A phenylalanine on a strand of the target, surrounded by aromatic rings from the binder, was the landmark of this site. The target was an outer membrane protein beta-barrel domain-containing protein from Flammeovirga, and it offered a hydrophobic face bordered by more polar loops. The binder was a 92-residue minibinder with an acidic leading loop and two helices.

Target sequence: MAQKLEIGIGSSGFIPTGNFAQKLTTEFSCGLSLNALYQIPKSPFLIGINFEYSIIDQKTLHHLYRVKEYKSHSNAINFNALFRLMSQQGTLRPFFDIQMGLRSVNTKGDFIFDSYFNHSDKHQNVNMNNSTFLGYGLGGGISIYPNHKFGILLGCNYMGSSNLSFVDEKQIDNQSTQGWDQLLEKGFDKYAQTVQANYFNPFIKLNFTINAGPSYGKK

Starting binder: DEDDDEEDDDDFDLDEEEQKEYDALLREFFKKAYKISKKYAKKAKKVFKKVAGKDPKTRKKALLLLLEKIVPEAMGEFLELFLEFFEEFYNR

That phenylalanine, target F45, met the end of the binder's second helix, which also ran past target Y158 and the loop at T17 and G18. The first helix lay against target P44, L85 and F96. All structures here were computed, and each change in binding is a prediction rather than a measurement.

## Mutant 1

With D11E and E68D, the binder outperformed the starting design in silico. In the leading loop, E11 gained a faint contact with target K42. On the second helix, the shorter D68 gave up packing against target T17 but kept the hydrogen bond to the G18 backbone. A shorter acid may have fitted that loop better, though neither edit was tested alone. Both were carried forward.

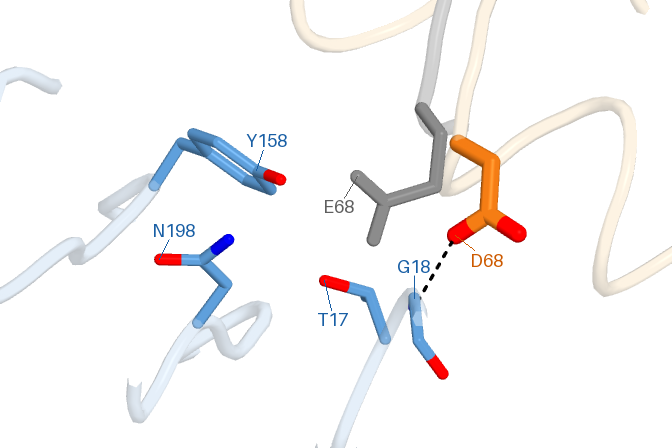
E68D near target T17, G18, Y158 and N198, with the old side chain gray, the new one orange and target residues blue. Dashes in these pictures mark polar contacts in a single prediction; some don't hold up in repeat predictions, and the text doesn't count them.

## Mutant 2

Q19L and F85I were predicted to impair binding severely compared with the best design so far. Binder Q19, on the first helix, had rested against target Q89, and binder F85, on the second, against target P44, F45 and L85. The mutant could not be placed reliably, so lost aromatic packing is only a possible explanation.

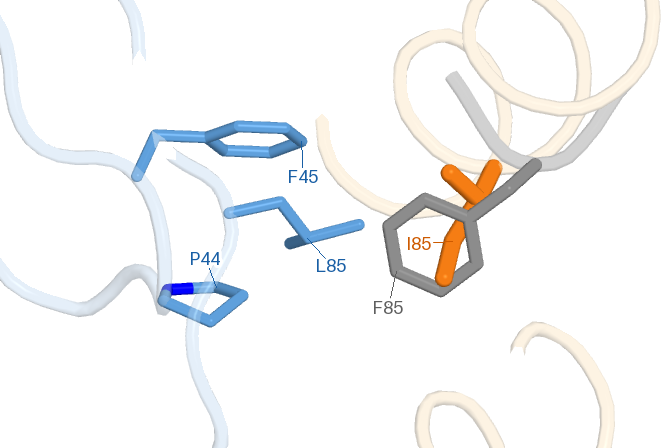
F85I beside target P44, F45 and L85.

## Mutant 3

The modelled interface deteriorated sharply with L26M and D68N, leaving no trustworthy pose. L26 had joined the first helix to target P44 and L85, while D68 had hydrogen-bonded to target G18. Methionine is more flexible than leucine, and asparagine lacks aspartate's charge; either difference could have mattered.

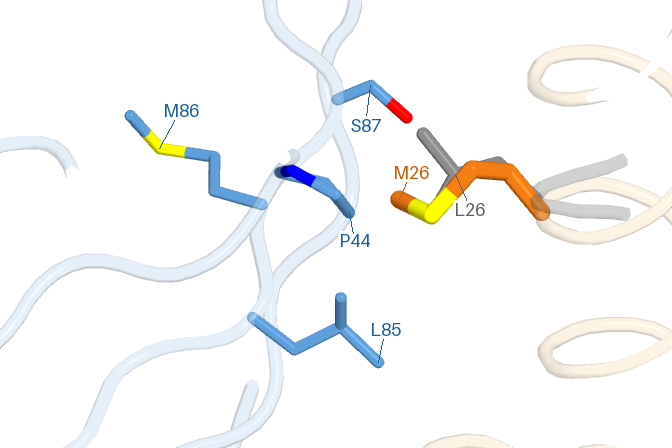
L26M with target P44, L85, M86 and S87.

## Mutant 4

Combining D68N and F85I gave a binder predicted to bind far worse. The edits altered both the acid at target G18 and the ring against target P44, F45 and L85, and no convincing complex emerged. Each had now appeared in two poor mutants, but never alone, so the blame could not be divided.

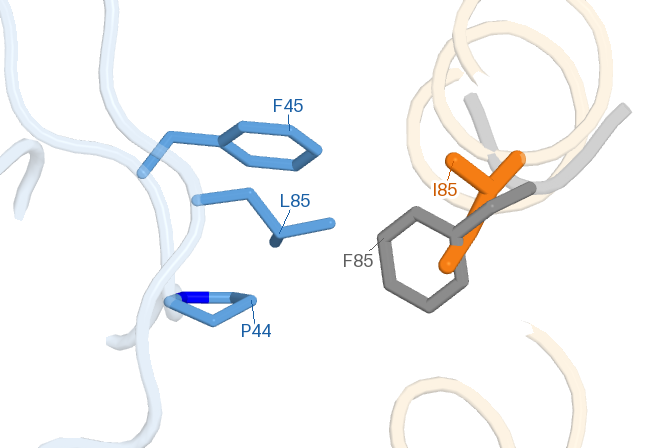
F85I and the target patch of P44, F45 and L85.

## Mutant 5

E11Y with L26N underperformed badly in silico, and its placement was uncertain. Binder E11 had only grazed target K42, whereas L26 had sat against target P44 and L85. A polar amide in that greasy patch seems the likelier cost.

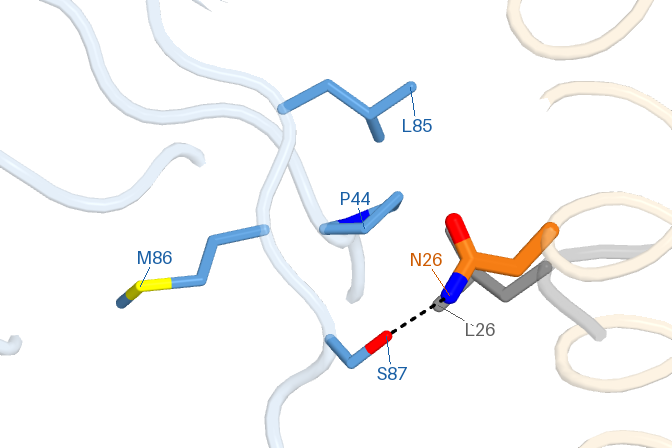
L26N near target P44, L85, M86 and S87.

## Mutant 6

F30Y and Y90F were predicted to weaken binding greatly. F30, on the first helix, had covered target P94 and F95, and Y90, at the end of the second, had leaned on target F45. One ring gained a hydroxyl and the other lost one, but without a dependable pose the contacts could not explain so large an effect.

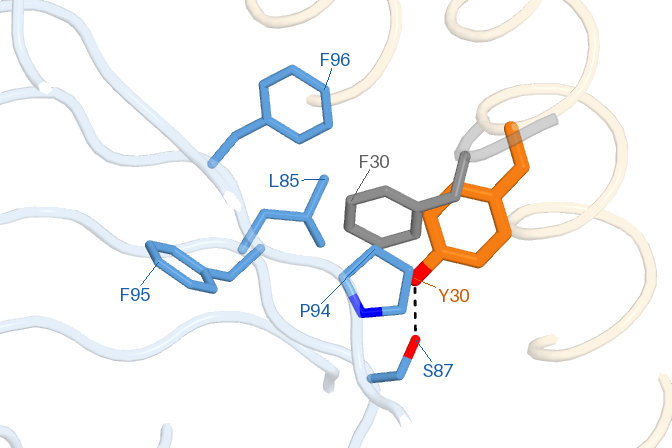
F30Y among target L85, P94, F95 and F96.

## Mutant 7

After M75N and L79M, the modelled interface was much worse. Both positions lay on the second helix, where M75 had contacted target L138 and Y158, and L79 had shared L138. Changing these neighbours together may have loosened that packing, although the mutant's geometry was too uncertain to tell.

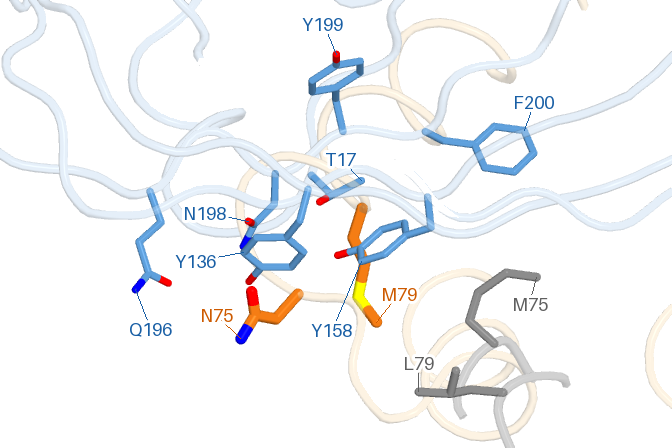
M75N and L79M laid onto the earlier design's pose, near target Y136, Y158, N198 and F200.

## Mutant 8

The binder carrying L26Y and F29I fell far behind in silico and found no well-defined position. On the first helix, L26 had met target P44 and L85, and F29 had met target L85 and F96. Enlarging one side chain while shrinking the other plausibly spoiled their joint fit.

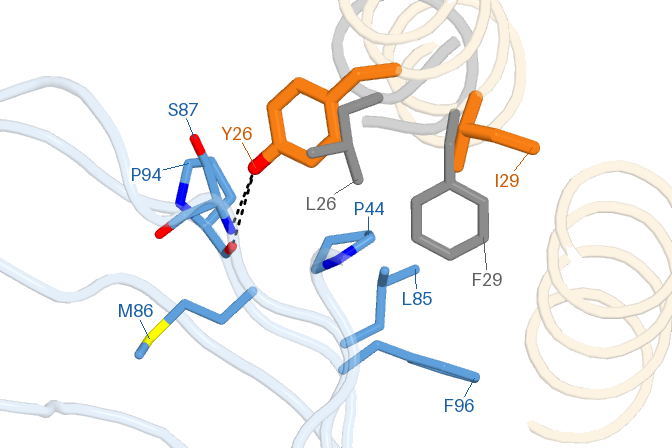
L26Y and F29I facing target P44, L85, P94 and F96.

## Mutant 9

A large loss of binding was predicted for L67M with F86N. Along the second helix, L67 had lain against target T17 and F200, and F86 against target F45. No reliable new contacts could be read, but a small amide would be a poor substitute for a ring beside F45.

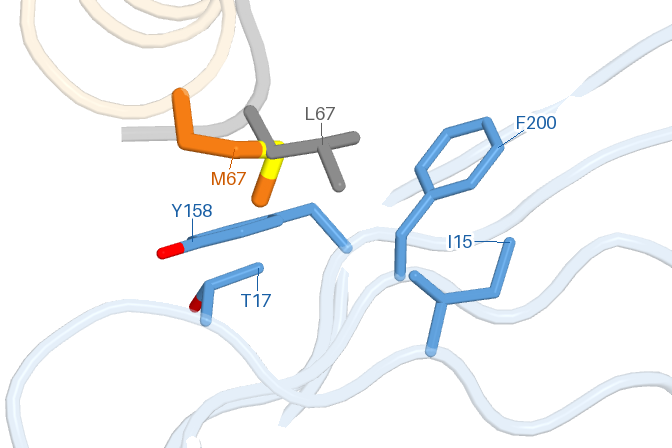
L67M laid onto the earlier design's pose, beside target I15, T17, Y158 and F200.

## Mutant 10

D5R and E11D left predicted binding essentially unchanged. Binder D5 had touched target K218, while the arginine found no lasting partner; position 11 still brushed target K42. These loop contacts apparently contributed little, and the edits were not kept.

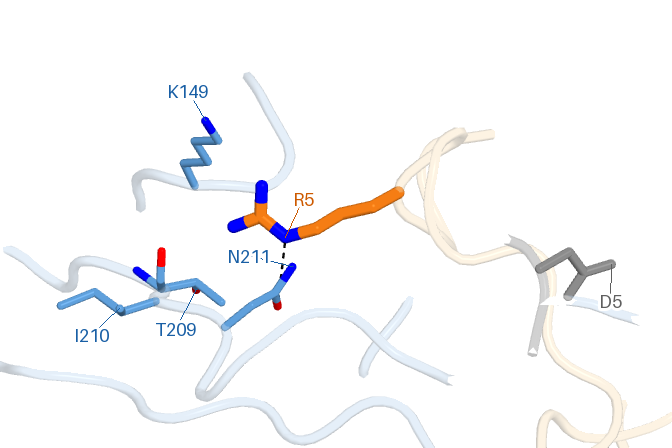
D5R, with the old binder laid onto the new pose, near target K149, T209, I210 and N211.

## Mutant 11

L67F and M75S made the modelled interface deteriorate steeply. They put a bulky ring where leucine had met target T17 and F200, and a very short side chain where methionine had reached target L138 and Y158. Crowding or lost packing could be responsible, but the pose was unresolved.

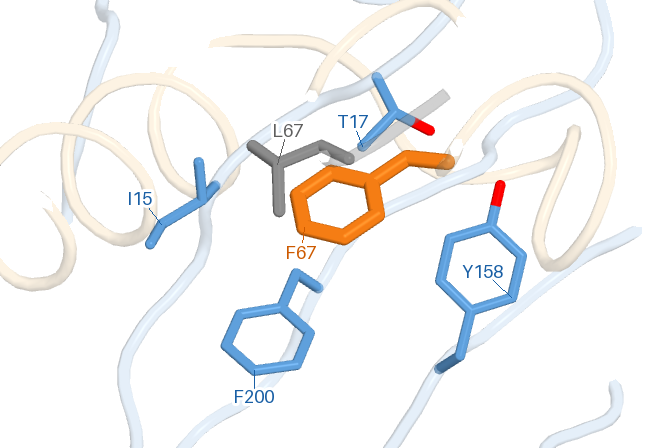
L67F superimposed on the earlier design's pose, with target I15, T17, Y158 and F200.

## Mutant 12

V71G and M75N were predicted to improve binding. On the second helix, V71 had packed against target Y158 and F200, whereas glycine only skimmed Y158. Binder N75 retained methionine's contacts with target L138 and Y158 and added a hydrogen bond to the Y158 backbone.

M75N had fared very poorly alongside L79M, so its partner edit mattered. Perhaps removing the valine let the shorter amide approach the strand. Both edits joined the best design so far.

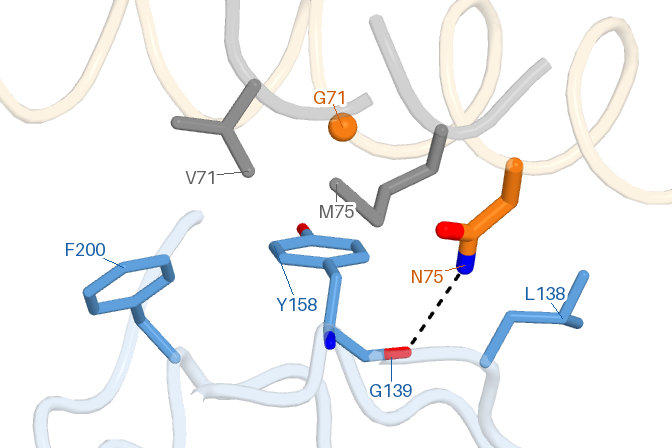
M75N and V71G beside target L138, G139, Y158 and F200.

## Mutant 13

With D23E and F82Y, the binder was predicted to bind worse. Position 23, on the first helix, stayed in marginal contact with target Q89. On the second, Y82 kept target F45, L85, F96 and I98 but lost F83. A hydroxyl probably suited this hydrophobic centre poorly, and the pair was dropped.

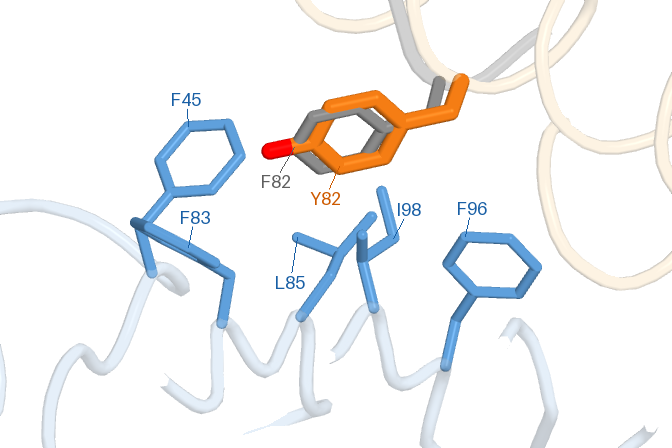
F82Y among target F45, F83, L85, F96 and I98.

## Mutant 14

E11K with Y90N performed about as well in silico as the best design so far and was not adopted. The lysine lost the faint contact with target K42, the asparagine left target F45, and binder F82 slipped off target L85. The terminal Y90 ring thus seemed dispensable here, despite the earlier result with F30Y and Y90F.

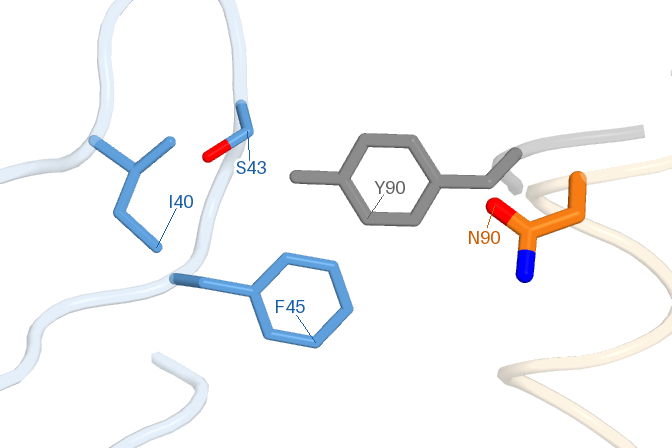
Y90N near target I40, S43 and F45.

## Mutant 15

The modelled interface improved greatly with Y22R and P72N. On the first helix, Y22 had lacked a stable partner, and arginine just reached target K42. On the second, proline's packing against target Y158 gave way to light asparagine contacts with Y158 and N198.

Those contacts hardly explained the gain, but the whole pose shifted. Binder D23 hydrogen-bonded to target Q89, binder K61 met target Q22, and the backbone of binder L64 hydrogen-bonded to that of target G18, while binder F12 left target P41. Removing a proline from within a helix may have allowed this reseating, although its effect was not isolated. Both edits were carried forward.

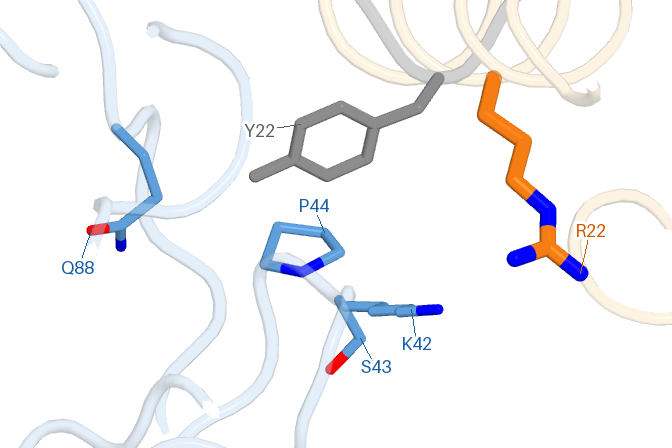
Y22R beside target K42, S43, P44 and Q88.

## Mutant 16

L64I and N75M made no appreciable difference to predicted binding. I64 kept its backbone bond to target G18 and its contact with A21, adding T17 and Q22. M75 lost the hydrogen bond to target Y158 but reached Y136. Elsewhere, binder D23, K61 and L79 lost their respective contacts with target Q89, Q22 and L138. Gains and losses may have cancelled, and neither edit was retained.

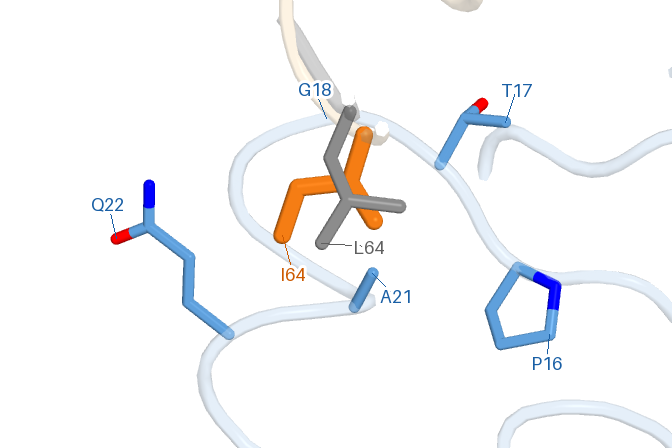
L64I against target T17, G18, A21 and Q22.

## Mutant 17

N75D with F78Y drew level in silico, so the best design so far stood. D75 stayed against target L138 and Y158 without the backbone hydrogen bond, again suggesting that the bond was not essential. One turn along the helix, Y78 still covered target F96, though binder F82 lost target L85.

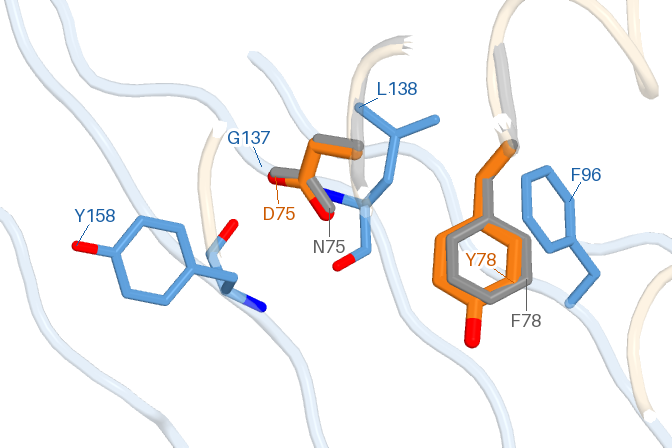
N75D and F78Y with target F96, G137, L138 and Y158.

## Mutant 18

L65H and N72V were predicted to impair binding heavily, and no credible pose remained. Binder L65 had rested on target G18, and N72 had lightly touched target Y158 and N198. Histidine may have fitted the loop poorly, or the branched valine may have disturbed how the second helix sat.

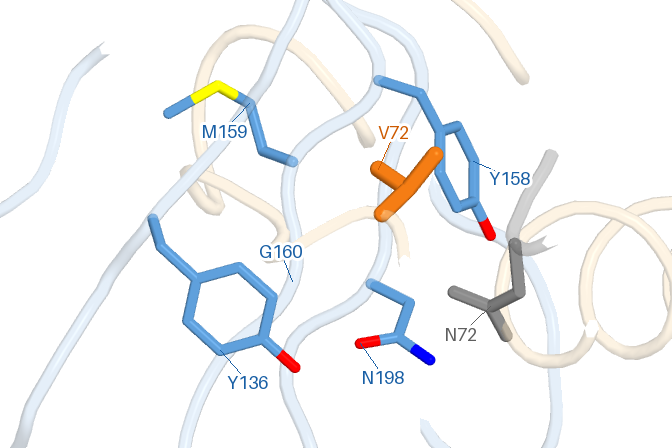
N72V laid onto the earlier design's pose, near target Y136, Y158 and N198.

## What this target wants

The best design overall was mutant 15, carrying D11E, Y22R, E68D, V71G, P72N and M75N. It was predicted to bind far better than the start, with a confidently modelled interface.

Final binder: DEDDDEEDDDEFDLDEEEQKERDALLREFFKKAYKISKKYAKKAKKVFKKVAGKDPKTRKKALLLLLDKIGNEANGEFLELFLEFFEEFYNR

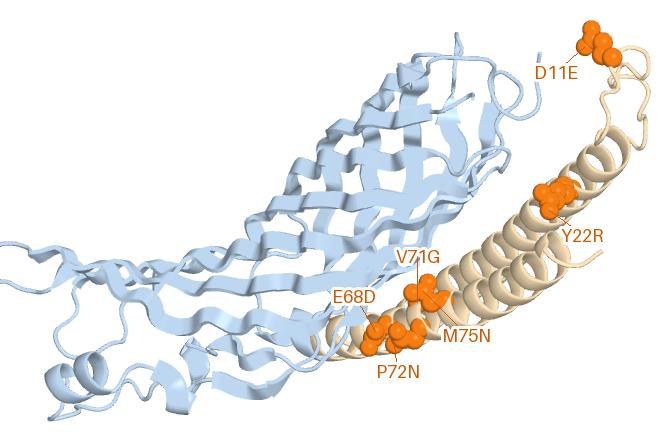
The final complex, with the target pale blue, the binder pale orange and side chains that differ from the start as orange spheres.

The predictions favored a hydrophobic, largely aromatic surface over target P44, F45, L85 and F96. Binder L26, F29 and F30 supplied it from the first helix, and F78, F82, F85, F86 and F89 from the second, with F82 at the centre.

Around target Y158 and the G18 loop, they favored compact side chains: glycine at binder position 71, asparagine in place of proline at 72, and aspartate at 68, which ended up hydrogen-bonded to target Y158 and N198. With those in place, position 75 accepted asparagine, methionine or aspartate. At the margins, binder K60 formed a salt bridge with target E27, and binder D23 a hydrogen bond with target Q89.

Because the edits came in pairs, the warnings about single positions are inferences. The predictions argued against trading binder rings 29, 85 and 86 for smaller side chains, adding hydroxyls at 30 or 82, neutralizing D68, or replacing leucines 26, 65, 67 and 79. They were more forgiving of charge changes in the leading loop, isoleucine at 64, tyrosine at 78 and asparagine at 90.